Side-chain replacements in a nanobody against a Sextaecvirus tail assembly protein

The site poses a mixed chemical problem. Its helices and loops present methionines, aromatic rings and other nonpolar side chains interspersed with glutamates and glutamines. A binder has to cover the greasy surface while accommodating polar groups that are costly to strip of water.

The target is a tail assembly protein from an unclassified Sextaecvirus, possibly a single domain of it: MARKKQITIKLEDAQGEVKEYKAGKIMARTTRDAMKMYSQFEQVDEKGNPVLSEVEQIDLMIELVADSIFRREDEVTYDSILDGVESDKLTDVLQECIMNAMGISEEDVKEVEEGK

The starting binder is a 126-residue nanobody: QVQLVESGGGLVQPGGSLRLSCAASGSNVGGNSHGWYRQAPGKQRELVAHILSAVWTIYADSVKGRFTISRDNAKNTVYLQMNSLKPEDTAVYYCNEQKRDILLTLLGGVSPDASWGQGTQVTVSS

Co-folded model of the target and the binder:
Amino acid sequence: MARKKQITIKLEDAQGEVKEYKAGKIMARTTRDAMKMYSQFEQVDEKGNPVLSEVEQIDLMIELVADSIFRREDEVTYDSILDGVESDKLTDVLQECIMNAMGISEEDVKEVEEGK
Amino acid sequence: QVQLVESGGGLVQPGGSLRLSCAASGSNVGGNSHGWYRQAPGKQRELVAHILSAVWTIYADSVKGRFTISRDNAKNTVYLQMNSLKPEDTAVYYCNEQKRDILLTLLGGVSPDASWGQGTQVTVSS
């Protein structure tokens, strides 16, 4: 793999038209924002239950995508993502944006050598 | 101490389906992350699917659209639904559990402290 995937999001507007937006270059601010989000996702209480509710987890992912990854795209917002992505596709769309922005490919997650 | 027991493997024809289960004890599956890995004879163990949280799942390219990882917190069990099976899916499938570590998992790493099941054989053959 010689180049990372282009970071795009497709959003349906109020007229039913699908528009595609492209994120700009990913700068250190977005890397820092992502690391902060990872830290929040990883929090568990003393009984081992997640501190964040599912809604809180989704909101953090949307905020990272809208406010950091696509911060230069005025039309990519928290609301436009929620209104423009079908319910059963939301988490797939969000995680694809985040993984592409952080330069992480599916090939990077394939190999496991633990215990062999 | 965490214990993981896989089940649901077997012999199936190409195009068939299987559902693997990974029953956990000694841990809360909702607060951890889980993966399904597979190892064919003579090959390295490879990631199939990983569930980082209730809202974040990862799949190997070779299984996207065919396999679905899920979990049932009430039964403390992780599942792998495998549809449209192919001969190249033949392997021993292992479940693991590790503390949630988003960056490690996105970089393809496995915690040295991960717990592993003993594996269940899946064979896809005509």

All structures and binding changes here are computed by a model, and none is measured. Numbering is sequential along each chain and follows no antibody scheme.

At the start, the binder's CDR2 loop sets Val55 against target Glu54, Gln57 and Ile58, and Trp56 against target Met37, Phe41, Met61 and Gln95. From CDR3, Ile102 rests on target Tyr38, Phe41 and Glu42, and Leu106 on target Met99 and Ile104. Each variant is made from, and compared with, the best design so far.

S111P is probably a wash for binding. Neither serine nor proline at this CDR3 position holds a lasting contact with the target. Binder Trp56 loses its hydrogen bond to target Gln95, at no evident cost. The starting design stays.

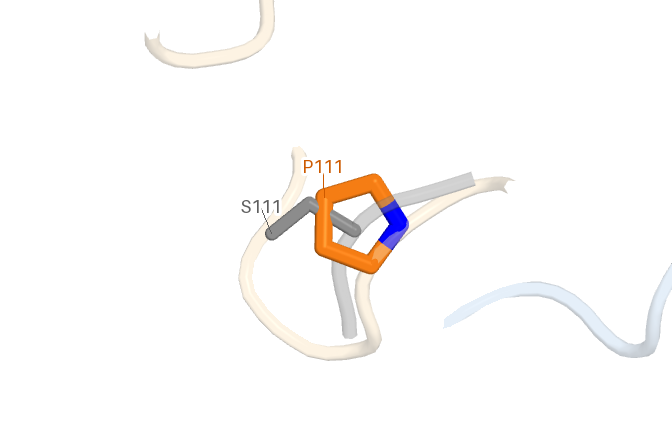
S111P, with no target residue near enough to draw; close-ups show the old side chain in gray, the new in orange and target residues in blue. Throughout, dashed lines are the polar contacts of just the one model drawn; the text follows the consensus of the predictions, so the two can differ.

Predicted affinity after I58P is reduced. The binder's Ile58, in CDR2, only grazes target Val109, and with proline the model finds no reliable placement. Proline removes a backbone NH and restricts the chain, so it may distort the segment that presents binder Val55 and Trp56.

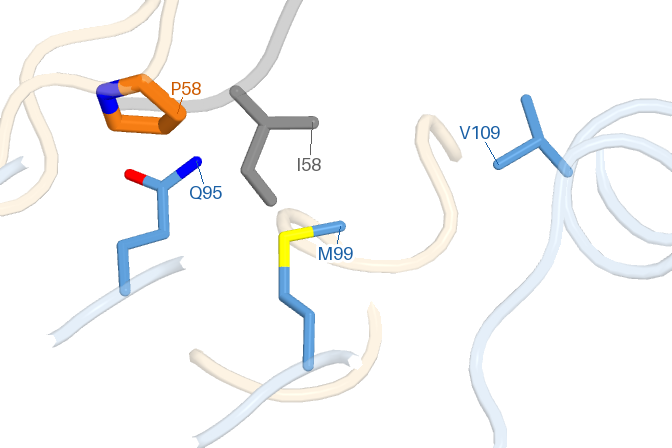
I58P, with target Gln95, Met99 and Val109.

Checked in silico, R100H/L107K/S111R looks like a wash. In CDR3, histidine keeps the arginine's packing on target Glu42 but loses its hydrogen bond to the backbone of target Phe41. Binder Lys107 only skims the target, as leucine did, and Arg111 finds no steady partner. The arginine's hydrogen bond appears dispensable, and the starting design remains the best so far.

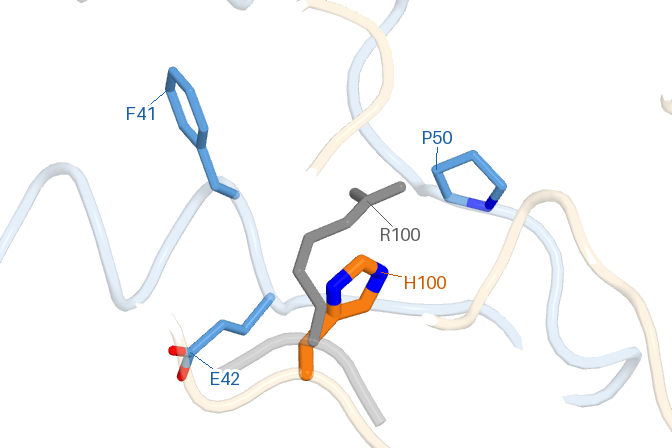
R100H, with target Phe41, Glu42 and Pro50.

Applied to this binder, V29F/A54L/R100S is predicted to be beneficial. Where Ala54 in CDR2 touched only target Glu54, leucine also covers target Pro50, Ser53 and Gln57, and its backbone hydrogen-bonds to Gln57. Binder Ser100 still packs on target Glu42, while position 29 in CDR1 has no steady contact before or after.

The pose shifts, adding a backbone hydrogen bond between binder Gly31 and target Gly48 and taking binder Trp56 off target Phe41. The leucine's wider coverage is a plausible cause of the gain, though this variant cannot separate the three replacements. All three carry forward.

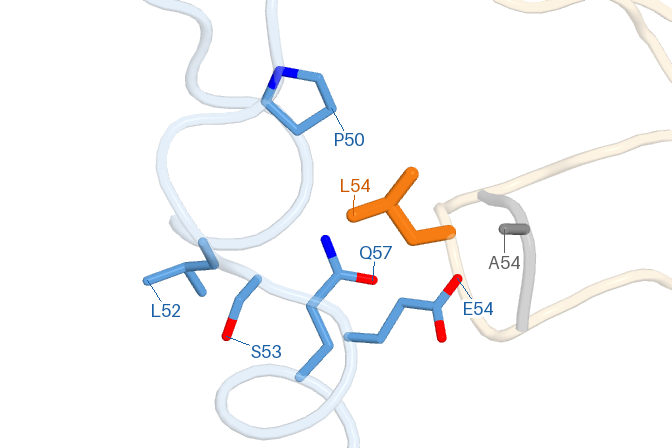
A54L, with target Pro50, Ser53, Glu54 and Gln57.

S111N probably leaves binding where it is. Asparagine, like the other residues tried here, has no steady hold on the target. The binder's framework Leu47 picks up contacts with target Val109 and Lys110, without a discernible benefit.

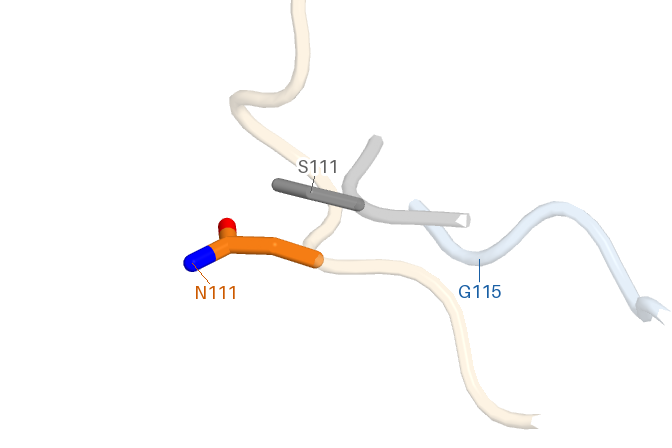
S111N, with target Gly115.

Modelled affinity after L54A/S100P/L107R is reduced. Binder Ala54 falls back to touching target Glu54 alone. Pro100 packs on target Glu42 as serine did, and Arg107 just brushes target Ile104. Losing the leucine's packing is the most visible change, although the proline or arginine could also contribute.

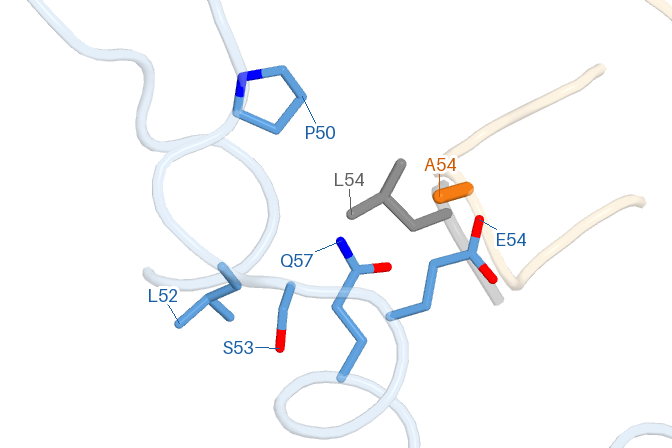
L54A, with target Pro50, Ser53, Glu54 and Gln57.

In silico, G30R/D101S/L103V looks like a major downgrade. Arg30 in CDR1 gains a hydrogen bond to target Asn49, Ser101 removes a negative charge from beside target Glu42, and Val103 still packs on target Tyr38. These changes look harmless or helpful, so the contacts do not explain the loss. The binder's Gly30 or Asp101 may help to shape its loop.

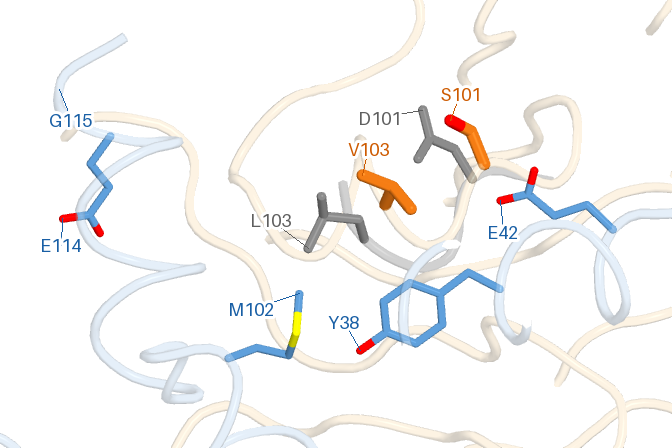
L103V and D101S, with target Tyr38, Glu42 and Met102.

L54F/W56F/L107Y is predicted to be detrimental to binding. Binder Phe54 keeps the leucine's contacts, and Tyr107 gains packing on target Ile104. Phe56 retains target Tyr38, Gln95 and Met99 but gives up Met37, Met61 and Ile98. The smaller ring probably underfills the nonpolar pocket that tryptophan occupies, though that replacement is not tested alone.

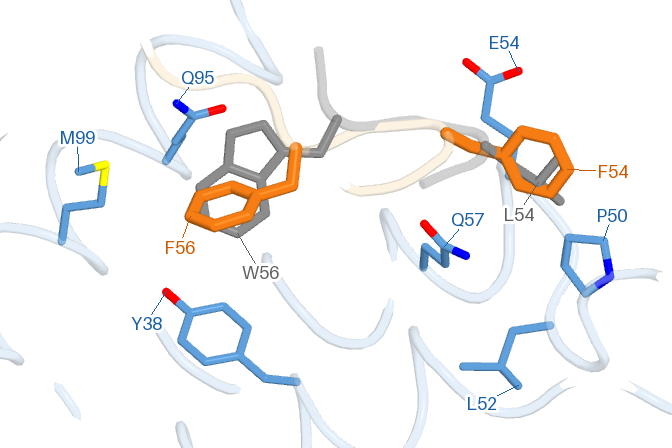
L54F and W56F, with target Tyr38, Pro50, Gln57, Gln95 and Met99.

S100D/I102W/P112I is a probable impairment. Binder Asp100 puts a negative charge next to target Glu42. Ile102 packed on target Tyr38, Phe41 and Glu42, with a backbone hydrogen bond to Glu42; tryptophan keeps only Tyr38 of these and reaches toward Met35 and Met102 as the pose shifts. Binder position 112 stays without steady contact. Charge repulsion and excess bulk are both plausible causes.

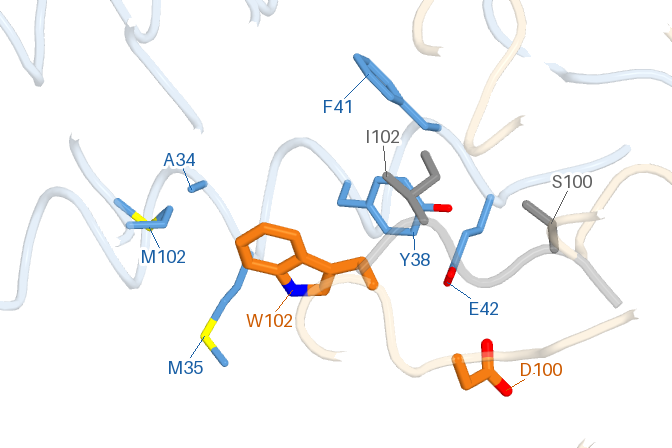
I102W and S100D, with target Met35, Tyr38, Phe41, Glu42 and Met102.

Computed affinity after L54I/V55P/G109Y is sharply reduced. The model cannot settle on a pose, so the new contacts are unknown. Binder Gly109 had no steady partner, but Leu54 and Val55 sat directly on the helix bearing target Glu54 and Gln57. A side chain branched near the backbone, followed by proline, may bend CDR2 away from that fit.

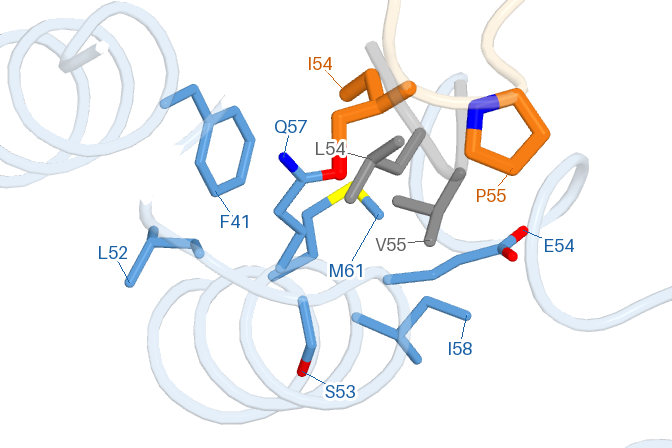
L54I and V55P, with target Phe41, Glu54, Gln57 and Ile58.

Checked alone in silico, L54A looks like a downgrade. Alanine keeps the backbone hydrogen bond to target Gln57 and the contact with Glu54, but loses the packing on Pro50, Ser53 and Gln57. The pose shifts, and binder Trp56 leaves target Met37. This isolates the leucine as a contributor, most likely through the surface its side chain covers.

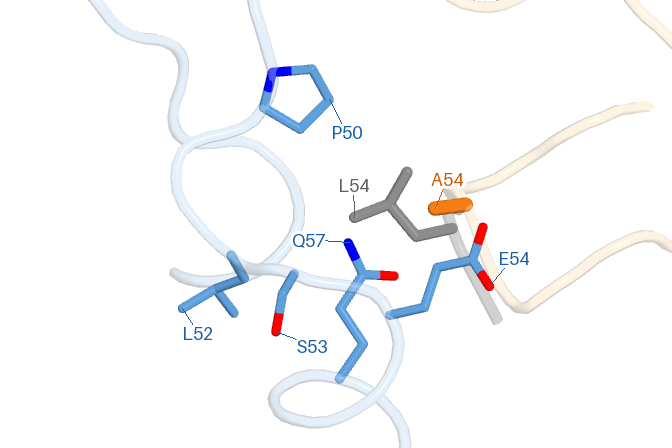
L54A, with target Pro50, Ser53, Glu54 and Gln57.

V55T is expected to be detrimental to binding. Threonine keeps the valine's packing on target Glu54, Gln57 and Ile58, adds Met61, and forms new hydrogen bonds to Gln57. The two side chains are nearly the same shape, which suggests that burying a hydroxyl beside target Ile58 and Met61 costs more than those bonds return.

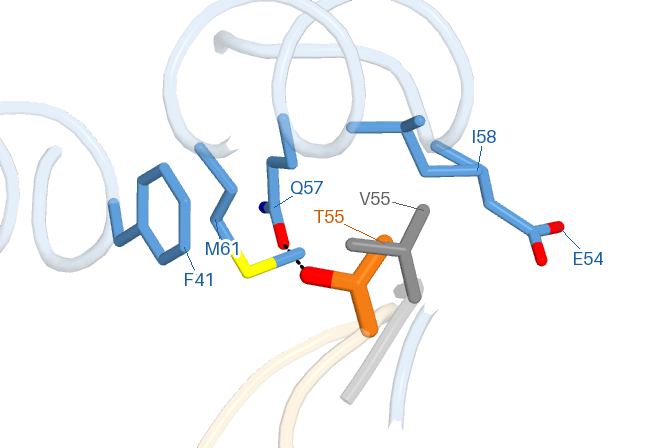
V55T, with target Glu54, Gln57, Ile58 and Met61.

S53D/I102T/P112N is probably a severe impairment. No credible pose emerges. The binder's Ser53, in CDR2, packed on target Phe41 and hydrogen-bonded to Gln57, a snug setting that may not admit a carboxylate. Threonine at binder position 102 also offers less nonpolar surface to target Tyr38 and Phe41. Either could be responsible, while the replaced Pro112 had no steady contact.

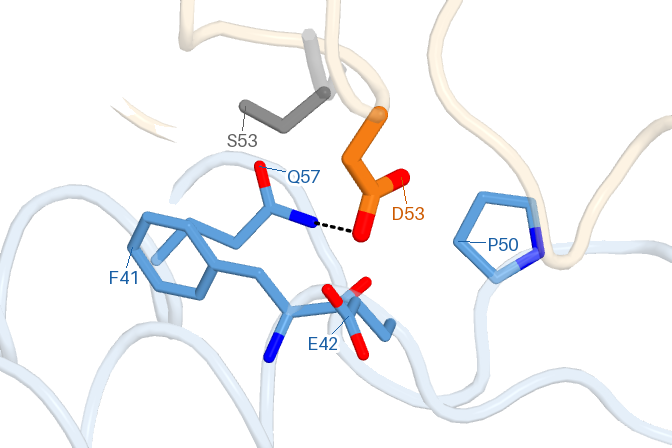
S53D, with target Phe41, Glu42, Pro50 and Gln57.

Predicted affinity after G30S/S53E/T57R falls steeply. Again the binder has no dependable placement. Its Gly30 and Thr57 only lightly touched target Gly48 and Gln95, respectively. This variant shares an acid at binder position 53 with the previous one, and a replaced Gly30 with another large loss, so both are suspects and neither is isolated.

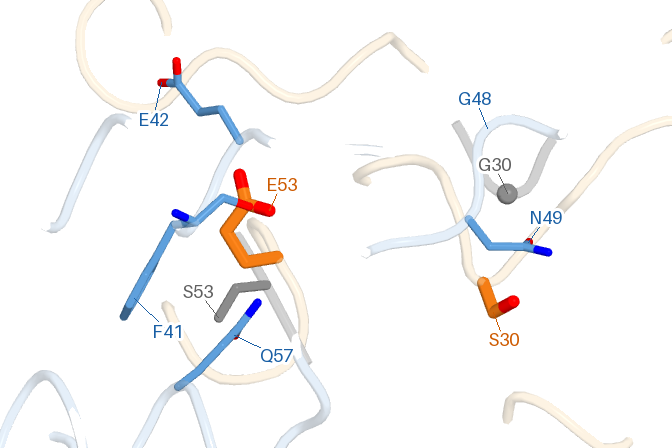
S53E and G30S, with target Phe41, Glu42, Gly48 and Gln57.

In silico, V110I looks like a wash. The extra carbon turns a glancing CDR3 contact with target Val112 into real packing, while binder Trp56 loses target Met37. A little more nonpolar surface at this edge seems to buy nothing overall.

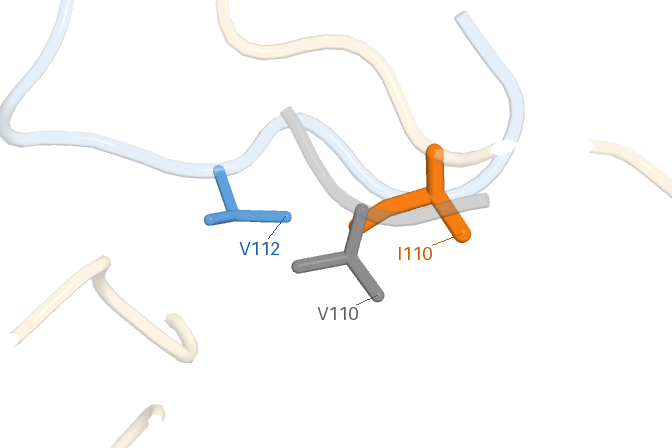
V110I, with target Val112.

S100T is predicted to be neutral for binding. Threonine packs on target Glu42 just as serine does. Binder Lys64 gains a salt bridge with target Glu106, and the backbone hydrogen bond to target Gln95 passes from binder Val55 to Thr57, with no net effect. V29F/A54L/R100S remains the best design so far.

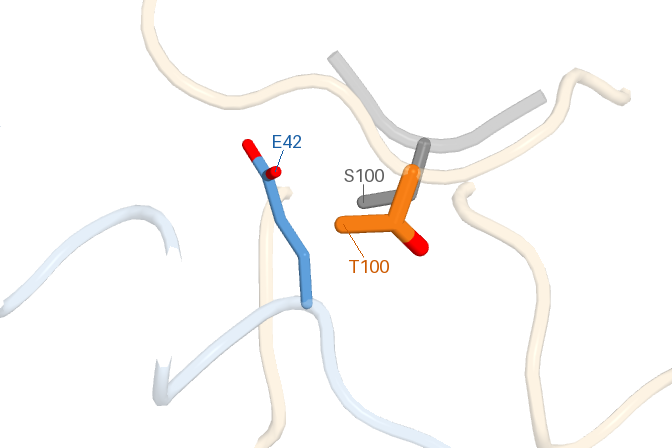
S100T, with target Glu42.

L106E is probably a large improvement. In the current pose, the binder's Leu106 in CDR3 packs on target Tyr38. Glutamate keeps that contact, adds a hydrogen bond to Tyr38, and also lies against target Met99 and Ile104. Its methylene groups can plausibly cover nonpolar surface while the carboxylate meets the tyrosine hydroxyl.

CDR2 appears to seat more fully too: Val55 gains target Phe41 and Met61 while giving up its backbone bond to Gln95, and Trp56 regains Phe41. The gain belongs to this single replacement, though it may partly act through that resettling. It carries forward.

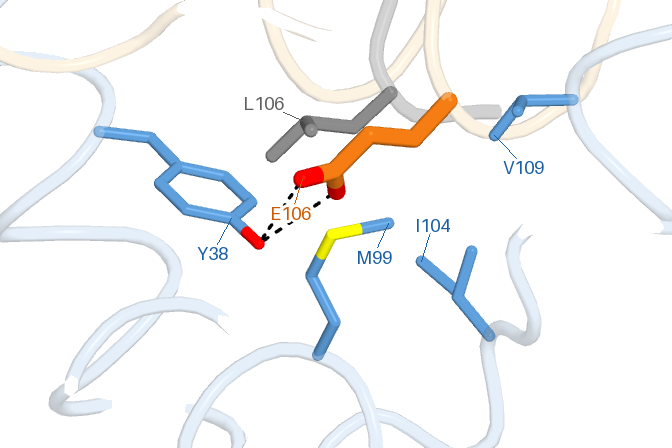
L106E, with the old binder laid onto the new pose and target Tyr38, Met99, Ile104 and Val109.

The best design overall carries V29F/A54L/R100S/L106E, and is predicted to bind far better than the start, with a confidently modelled interface: QVQLVESGGGLVQPGGSLRLSCAASGSNFGGNSHGWYRQAPGKQRELVAHILSLVWTIYADSVKGRFTISRDNAKNTVYLQMNSLKPEDTAVYYCNEQKSDILLTELGGVSPDASWGQGTQVTVSS

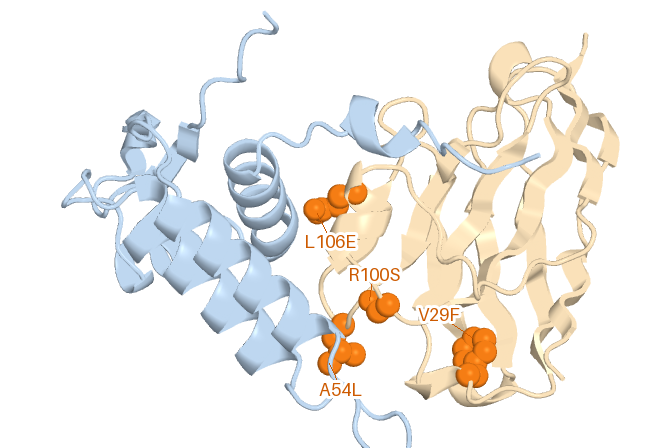
The final complex, with the target pale blue, the binder pale orange and side chains that differ from the start as orange spheres.

The predictions favor a binder that covers the target's nonpolar helical surface from both CDR2 and CDR3. In CDR2, they favor leucine at position 54 over target Pro50 and Gln57, and nonpolar valine at 55 against target Ile58 and Met61. Less directly, they support a small, uncharged Ser53 and a full-sized Trp56 among target Met37, Tyr38, Phe41, Met61, Ile98 and Met99. In CDR3, they favor glutamate at 106, bonded to target Tyr38, and are consistent with keeping Ile102 on target Tyr38 and Phe41. Binder position 100 accepts several uncharged side chains, while changes at 110 and 111 make little difference.

The predictions argue against alanine at binder position 54, threonine at 55 and proline at 58. On the weaker evidence of combined replacements, they also discourage acids at 53 or 100, proline at 55, a smaller ring at 56, and replacing Gly30 or Ile102. A new hydrogen bond is no guarantee of a predicted gain: the polar group favored here pairs with target Tyr38 while the nonpolar packing around it is preserved.